Q: A tryptophan in one of the target's helices stands out in this site, among aromatic, aliphatic and charged neighbours. The target is an acyl carrier protein from Actinomycetes, and the binder is an antibody Fv.

Target: MGLGVPSRDEVAQQFERLLSGAVGRDVVDRWAGRFFVEDVDVADPVVWRALGRLYGIDLLDGPGGEYLHGLDQVAEWLSELRAGDGRL

Starting binder: VH: QVQLVQSGAEVKKPGASVKVSCKASGYIFTRFDINWVRQATGQGLEWMGGMDPDDGSTGYAQKFQGRVTMTTNTAISTAYMELSSLRSEDTAVYYCVRVIQLYPFRTQGNIFHPWGQGTLVTVSS VL: QSVLTQPPSASGTPGQRVTISCSGSSSNIENYYISWYQQLPGTAPKLLIYSNDERPSGVPDRFSGSKSGTSASLAIGGLQSEDEADYYCAAWSSDGSDGAVFGGGTRLTVL

Folding the sequences together gives this model.
């Protein structure tokens, strides 16, 4: 797990790996969560928003339910990260 | 360093109100919720509720509905908890605590870090 | 009722391993992550474990967490006198009032 501020490209790679199935959602959730718990100073609001979308990506919509956020939404979020759209 | 610093101890009569402040530093205040937890002497931790300083939304434990108000002043990175109609059983240490959410834009956090130093509120007749 | 149940006390001698249980239900422990807190005498609680088994920086690796079904466990290996404290589990509860819940706390005594 990295200790420094992740680059936009590093965060984008996590989204890409989720979409391809190369990593599980629980792995990405734990990776993203470290930046929140360790108070990493992520000044770039686009990167911060993207990290927040990955933190909790493994949550279910109720017991036995589907993931709270499907892969179509993950793809949309990756597109937003690449376009630099972290505003509201 | 991320820090929550609370206002000093208070002594109140039954029926009065108390307002405890909690000043945050070392992080962007609107990024995380602030919750309040109290602890009576020799007792466990009791969740009172929380507030999202970004949009002002609140969620209170049912026990405190109608008696508690949680607010913020984002310009000075400060959260407030006001408890009214005080009773002797409200004597406790009141903590503010930042909540690390498992999922942004939800109030369902259970990672409480860091905690303020606590504020003793004594209600005596 | 969605109450997190902990033993009220636990004890051990220096160097031993102790565990503290936290029992809940499908409304909390089974479906939501667990966190653990240490409260030293006269101080505010401090985060020990988050997301069932993760340690924040600064927490020694002799503290560990686990979860199975509706139960969670905090383990403290290599027990030291400074571990004498109260320990609380916490989780979100979707039952009743929808809010965070704490276990009743476990007072650990180090002989």
């Amino acid at each position: 797990m990295g200790l420094g501020v992740p680059s936009r490209d590093e965060v984008a790679q996590q989204f890409e790996r989720l979409l391809s199935g190369a990593v599980g959602r629980d792995v990405v959730d734990r990776w993203a969560g470290r930046f929140f718990v360790e108070d990493v100073d992520v000044a770039d609001p686009v990167v911060w928003r993207a990290l927040g979308r990955l933190y909790g990506i493994d949550l279910l919509d109720g017991p036995g339910g589907e993931y709270l956020h499907g892969l179509d939404q993950v793809a949309e979020w990756l597109s937003e990260l690449r376009a630099g759209d972290g505003r509201l | 360093q991320v820090q929550l610093v609370q206002s000093g101890a208070e002594v109140k009569k039954p029926g009065a109100s108390v307002k405890v402040s909690c000043k945050a530093s070392g992080y962007i205040f609107t990024r995380f919720d602030i919750n309040w937890v109290r602890q009576a002497t020799g007792q466990g931790l009791e969740w009172m509720g929380g507030m999202d300083p970004d949009d002002g939304s609140t969620g209170y434990a049912q026990k405190f509905q109608g008696r508690v108000t949680m607010t913020t002043n984002t310009a000075i990175s400060t959260a407030y908890m006001e408890l009214s109609s005080l009773r002797s059983e409200d004597t406790a240490v009141y903590y503010c605590v930042r909540v690390i959410q498992l999922y942004p834009f939800r109030t369902q956090g259970n990672i409480f870090h860091p905690w303020g130093q606590g504020t003793l509120v004594t209600v005596s007749s | 009722q969605s109450v997190l149940t902990q033993p009220p006390s636990a004890s051990g001698t220096p160097g031993q391993r102790v565990t503290i249980s936290c029992s809940g239900s499908s409304s909390n422990i089974e479906n939501y992550y667990i966190s653990w807190y240490q409260q030293l005498p006269g101080t505010a609680p401090k985060l020990l474990i988050y997301s069932n088994d993760e340690r924040p920086s600064g927490v020694p690796d002799r503290f560990s967490g686990s979860k199975s079904g509706t139960s969670a466990s905090l383990a403290i290996g290599g027990l030291q006198s400074e571990d004498e404290a109260d320990y609380y589990c916490a989780a979100w509860s979707s039952d009743g009032s929808d809010g965070a819940v704490f276990g009743g706390g476990t007072r650990l005594t180090v002989l």

How should I read what follows?

A: Structures and binding changes alike are computed, not measured. Numbering is sequential along each chain. Heavy and light residues belong to the binder, and those they contact belong to the target. Each mutant is built on and compared with the incumbent, the best design so far.

Q: In CDR-H3, heavy Ile100 packs on Phe36, and heavy His113 grazes Val37 and Asp39. Is Ile100Val with His113Met predicted to be enhancing, neutral or detrimental?

A: Detrimental. No reliable pose emerges, so the contacts offer no explanation, and neither mutation can be singled out.

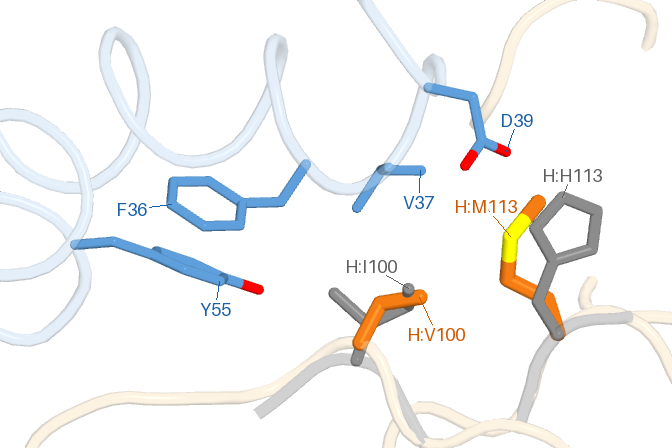
Heavy Ile100Val and His113Met near Phe36, Val37, Asp39 and Tyr55, with old side chains gray, new ones orange and target residues blue. Dashes in these pictures mark polar contacts in a single prediction; the description keeps to bonds found in a majority of the models.

Q: Light Asp53, in CDR-L2, forms a salt bridge with Arg30. True or false: Asp53Tyr is predicted to favor binding.

A: False; it is about unchanged. Tyrosine only brushes Arg30, while CDR-H3 gains packing on Val37, Leu59 and Leu68, which may offset the lost bridge. The incumbent stays.

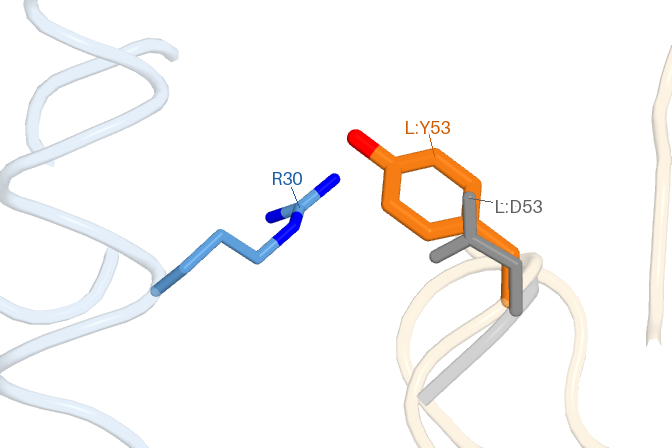
Light Asp53Tyr beside Arg30.

Q: Light Arg55, also in CDR-L2, hydrogen-bonds to Arg34 through its backbone. Is predicted binding up, down or flat after Arg55Trp?

A: Flat, so it is not kept. Tryptophan makes the same backbone bond, which probably explains why the side chain matters little.

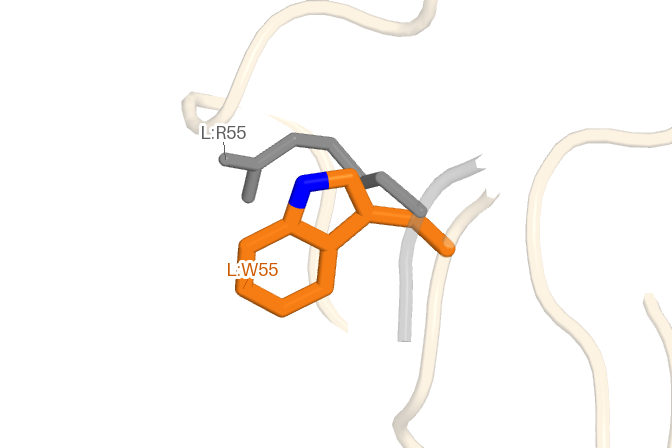
Light Arg55Trp, with no target residue near enough to draw.

Q: In CDR-H3, heavy Arg98 forms a salt bridge with Asp39, and heavy Leu102 packs on Tyr55. Is Arg98Leu with Leu102Pro good or bad for predicted binding?

A: Very bad, and the complex cannot be placed confidently. Leucine cannot pair with a carboxylate, and proline may distort the loop; either could be responsible.

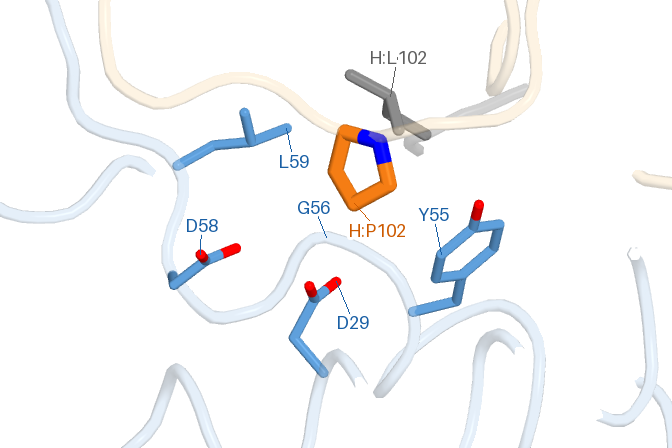
Heavy Leu102Pro near Asp29, Tyr55, Gly56, Asp58 and Leu59.

Q: Heavy Phe105, in CDR-H3, has no consistent target contact. Would Phe105Tyr be expected to bind more weakly or more strongly?

A: More strongly, and it becomes the incumbent. Tyrosine packs on Leu59 and Leu68 in the target's loops. Its hydroxyl may help settle the ring there, although the new contacts are only packing.

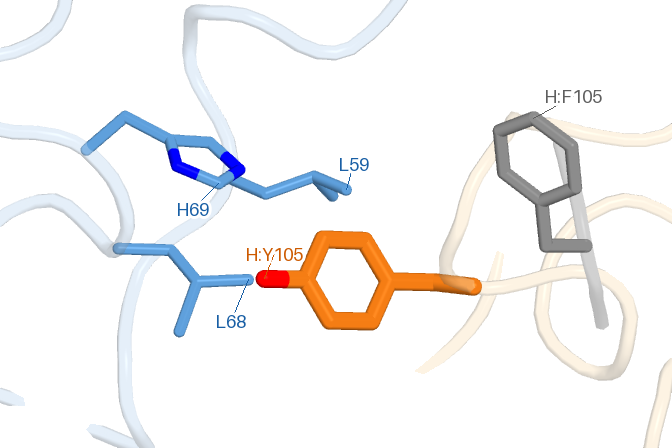
Heavy Phe105Tyr near Leu59, Leu68 and His69, with the old binder laid onto the new pose.

Q: Heavy Arg98 pairs with Asp39, and light Pro56, in CDR-L2, lightly touches Arg34, Val37 and Glu38. Does Arg98Trp with Pro56Asp impair predicted binding?

A: Yes, severely, leaving no dependable pose. The pair removes a positive charge and adds a negative one near acidic residues, but their separate effects are unknown.

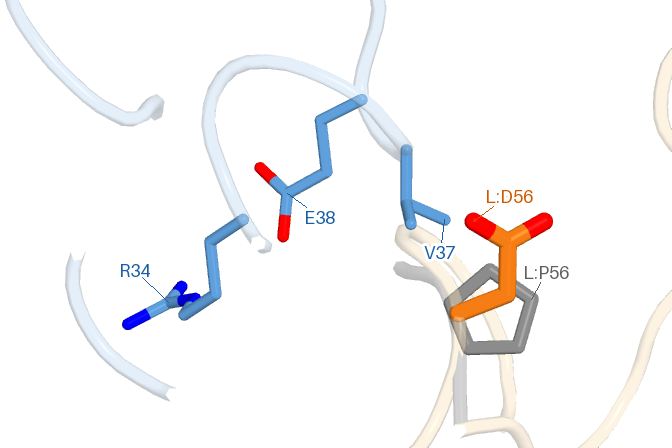
Light Pro56Asp near Arg34, Val37 and Glu38.

Q: Heavy Arg98Tyr alone replaces that partner of Asp39. Is its predicted effect enhancing, neutral or detrimental?

A: Strongly detrimental, with no trustworthy pose. Changing this residue is enough to cause a large loss, probably because neutral tyrosine cannot form the salt bridge.

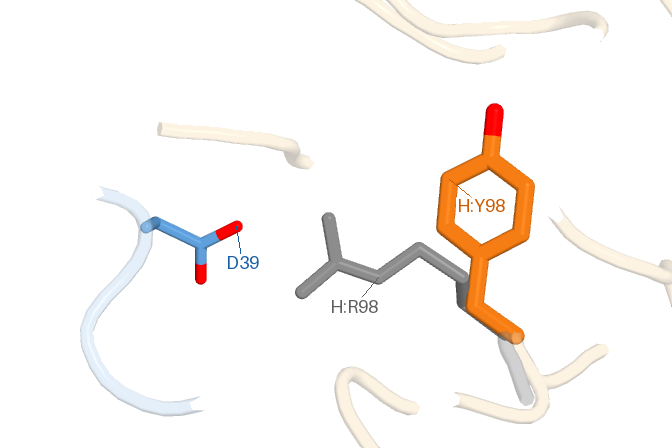
Heavy Arg98Tyr near Asp39, with the variant laid onto the earlier design's pose.

Q: Heavy Gly109, in CDR-H3, makes no regular contact, and light Asn31, in CDR-L1, skims Pro63. True or false: Gly109Leu with Asn31Ile is predicted to favor binding.

A: True, and both join the incumbent. Heavy Leu109 packs on Tyr55, and light Ile31 on Gly62 and Pro63. Heavy Leu102 also reaches Gly52, heavy Pro104 meets Arg53, and heavy Tyr105 hydrogen-bonds to the Arg53 backbone. Covering more nonpolar surface plausibly helps, though the credit cannot be divided.

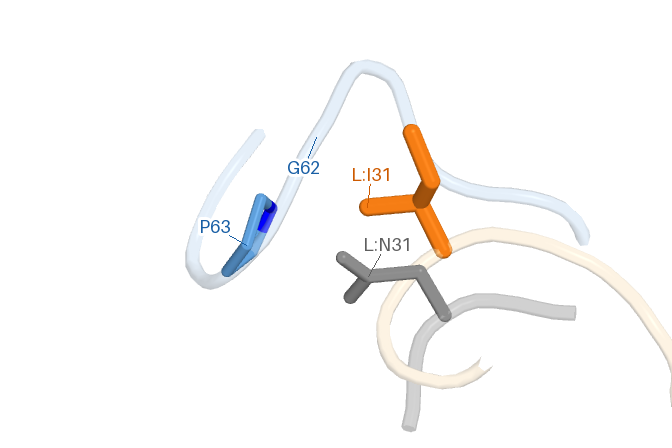
Light Asn31Ile beside Gly62 and Pro63.

Q: Light Tyr50, a framework residue, hydrogen-bonds to Arg34 and packs on Val37. Is predicted binding up, down or flat after Tyr50Ser?

A: Sharply down. Serine hardly reaches Val37. Light Pro56 gains packing there, but light Arg55 loses its bond to Arg34, and heavy Leu102 leaves Trp48 and Gly52. The ring appears to support the surrounding interface.

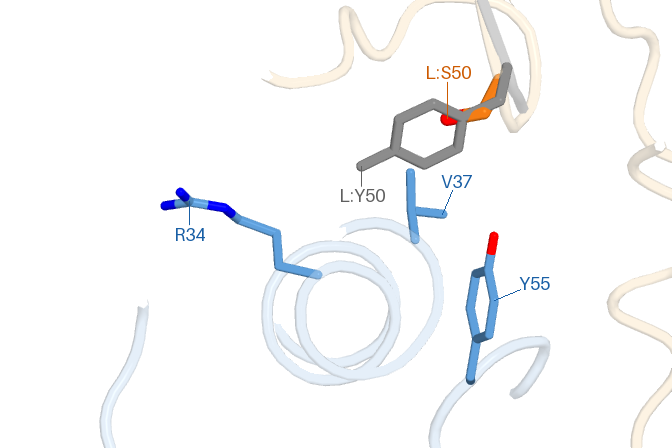
Light Tyr50Ser near Arg34, Val37 and Tyr55.

Q: Heavy Arg31, in CDR-H1, hydrogen-bonds to the Val42 backbone and packs on Trp48, while light Tyr50 meets Arg34 and Val37. Is heavy Arg31Val with light Tyr50Val good or bad for predicted binding?

A: Very bad, with no convincing pose. Valine lacks the reach and polar group of either original. Losing the tyrosine might suffice, so the importance of heavy Arg31 remains uncertain.

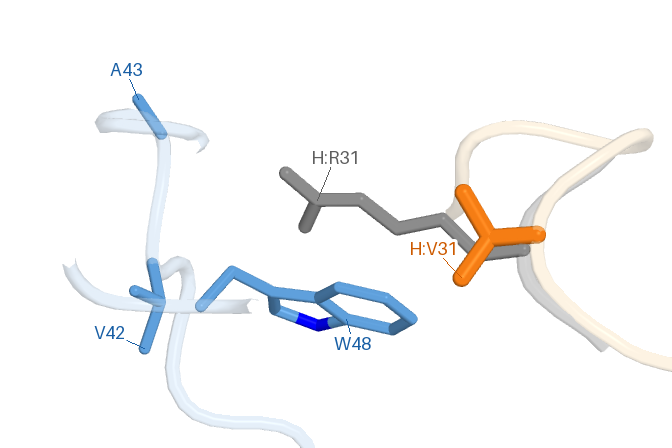
Heavy Arg31Val near Val42, Ala43 and Trp48, with the variant laid onto the earlier design's pose.

Q: Heavy Gln108, in CDR-H3, packs on Leu59. Would Gln108Arg be expected to bind more weakly or more strongly?

A: More strongly, making it the incumbent. Arginine packs on both Leu59 and Leu68. No salt bridge appears, so its longer reach may be what helps.

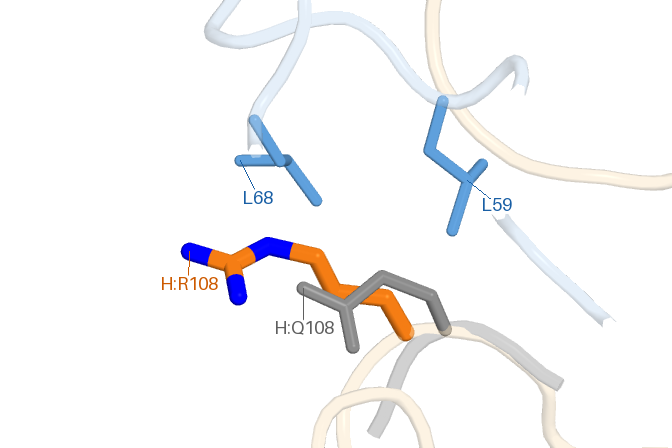
Heavy Gln108Arg beside Leu59 and Leu68.

Q: Light Tyr33, in CDR-L1, hydrogen-bonds to Asp29 and Asp58 and packs on them and on Leu59. Does Tyr33Lys impair predicted binding?

A: No; it is left about intact, and the incumbent stays. Lysine forms salt bridges with the aspartates and still packs on Leu59, apparently an even trade.

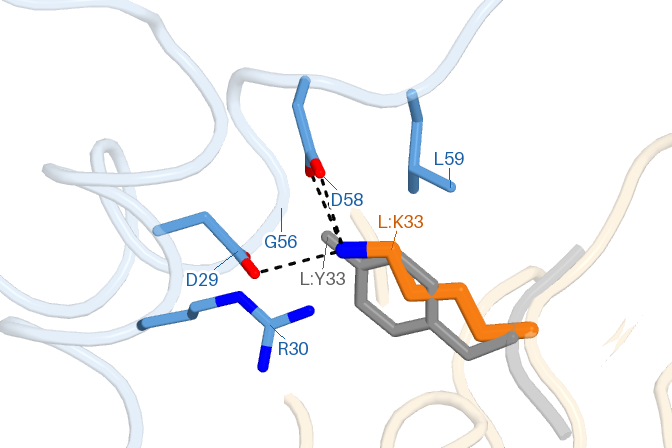
Light Tyr33Lys near Asp29, Arg30, Gly56, Asp58 and Leu59.

Q: Heavy Phe32, in CDR-H1, packs on Phe36 and Trp48. Is Phe32His predicted to be enhancing, neutral or detrimental?

A: Detrimental. Histidine keeps Trp48 but loses Phe36, and light Tyr33 stops packing on Asp29. A smaller, more polar ring seems less suited to this aromatic patch.

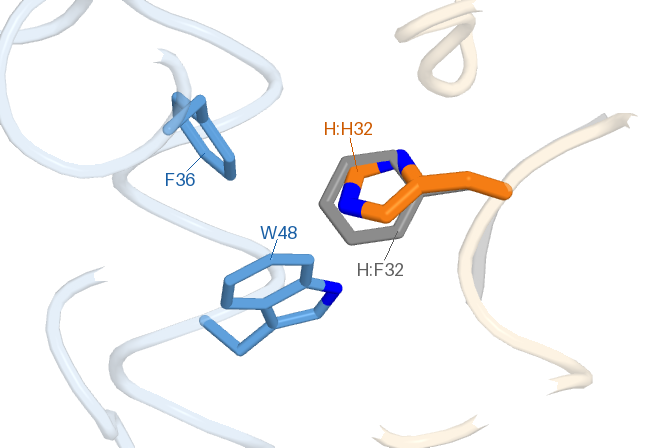
Heavy Phe32His beside Phe36 and Trp48.

Q: Heavy Arg98 still pairs with Asp39. True or false: Arg98Glu is predicted to favor binding.

A: False; it strongly disfavors it. Glutamate sits close to Asp39, presumably turning attraction into repulsion. Heavy His113 gains a hydrogen bond to the Val37 backbone, but packing on Gly52 and Asp29 is lost elsewhere.

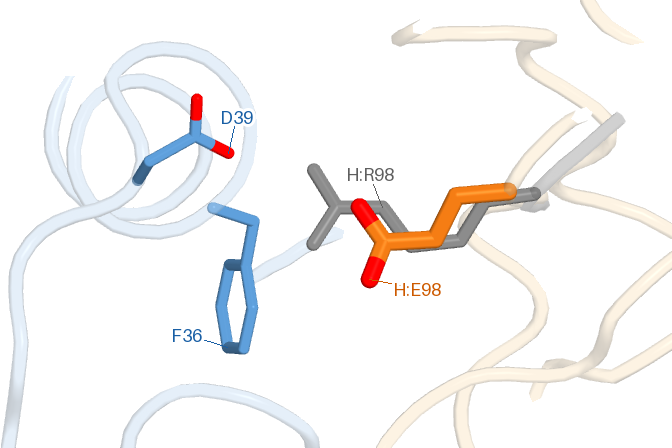
Heavy Arg98Glu near Phe36 and Asp39.

Q: Heavy Tyr105 now hydrogen-bonds to His69 and the Arg53 backbone, packing on those residues and on Tyr55, Gly56, Leu59 and Leu68. Is predicted binding up, down or flat after Tyr105Phe?

A: Down. Phenylalanine holds no stable contact, and nearby CDR-H3 residues lose Val37, Gly52 and Arg53. Only the hydroxyl differs, suggesting that it anchors the ring and steadies the loop.

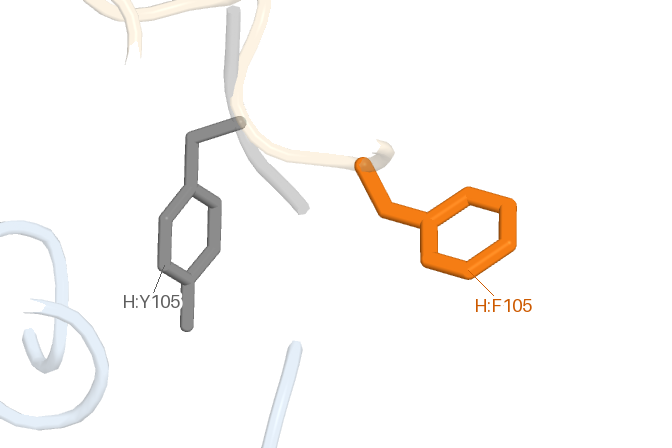
Heavy Tyr105Phe, with the old binder laid onto the new pose and no target residue near enough to draw.

Q: In the incumbent, light Tyr50 packs on Val37. Is Tyr50Glu good or bad for predicted binding?

A: Very bad. Glutamate still packs on Val37 and adds a hydrogen bond to Tyr55, but light Glu54 loses its salt bridge with Arg34. As with serine, the missing ring may unsettle neighbouring contacts.

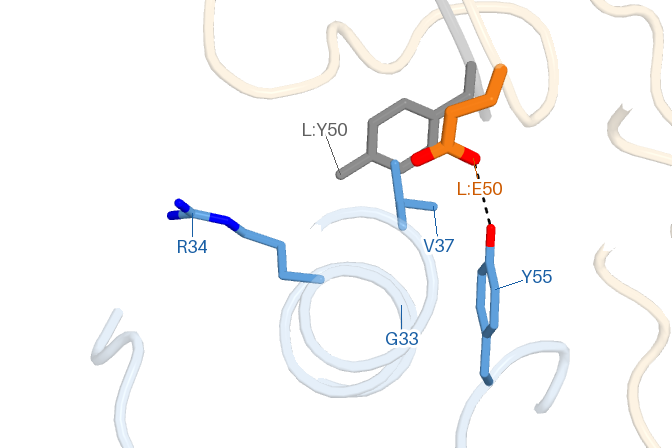
Light Tyr50Glu near Gly33, Arg34, Val37 and Tyr55.

Q: Light Tyr33 contacts Asp29, Asp58 and Leu59. Would Tyr33Phe be expected to bind more weakly or more strongly?

A: More weakly. Phenylalanine keeps only Leu59. Since lysine is tolerated, a hydrogen-bond donor for the aspartates seems to matter more than the ring.

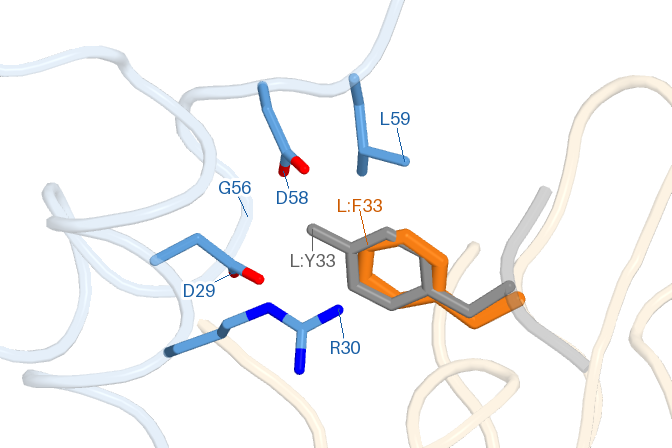
Light Tyr33Phe near Asp29, Arg30, Gly56, Asp58 and Leu59.

Q: Which design is best overall?

A: The one carrying heavy Phe105Tyr, Gln108Arg and Gly109Leu with light Asn31Ile. It is predicted to bind far better than the start, with moderate confidence in the modelled interface.

Final binder: VH: QVQLVQSGAEVKKPGASVKVSCKASGYIFTRFDINWVRQATGQGLEWMGGMDPDDGSTGYAQKFQGRVTMTTNTAISTAYMELSSLRSEDTAVYYCVRVIQLYPYRTRLNIFHPWGQGTLVTVSS VL: QSVLTQPPSASGTPGQRVTISCSGSSSNIEIYYISWYQQLPGTAPKLLIYSNDERPSGVPDRFSGSKSGTSASLAIGGLQSEDEADYYCAAWSSDGSDGAVFGGGTRLTVL

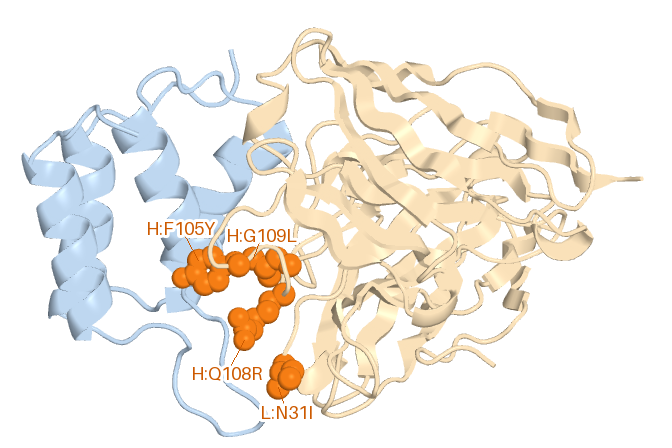
The final complex, with the target pale blue, the binder pale orange and side chains that differ from the start as orange spheres.

Q: What does this target want from a binder?

A: The predictions favor arginine at heavy 98 against Asp39, tyrosine at light 50 over Val37, and phenylalanine at heavy 32 against Phe36 and Trp48. At heavy 105 they favor tyrosine, which packs on Leu59 and Leu68 while bonding to His69 and the Arg53 backbone. Light 33 needs a donor for Asp29 and Asp58, either tyrosine or lysine. Arginine's reach suits heavy 108, and aliphatic side chains at heavy 109 and light 31, tested only together, cover Tyr55 and Pro63. Light 53 and 55 each tolerate an aromatic replacement without gain.

The changes to avoid, by these predictions, are removing or reversing the charge at heavy 98, replacing the ring at light 50, putting histidine at heavy 32, and exchanging tyrosine for phenylalanine at heavy 105 or light 33.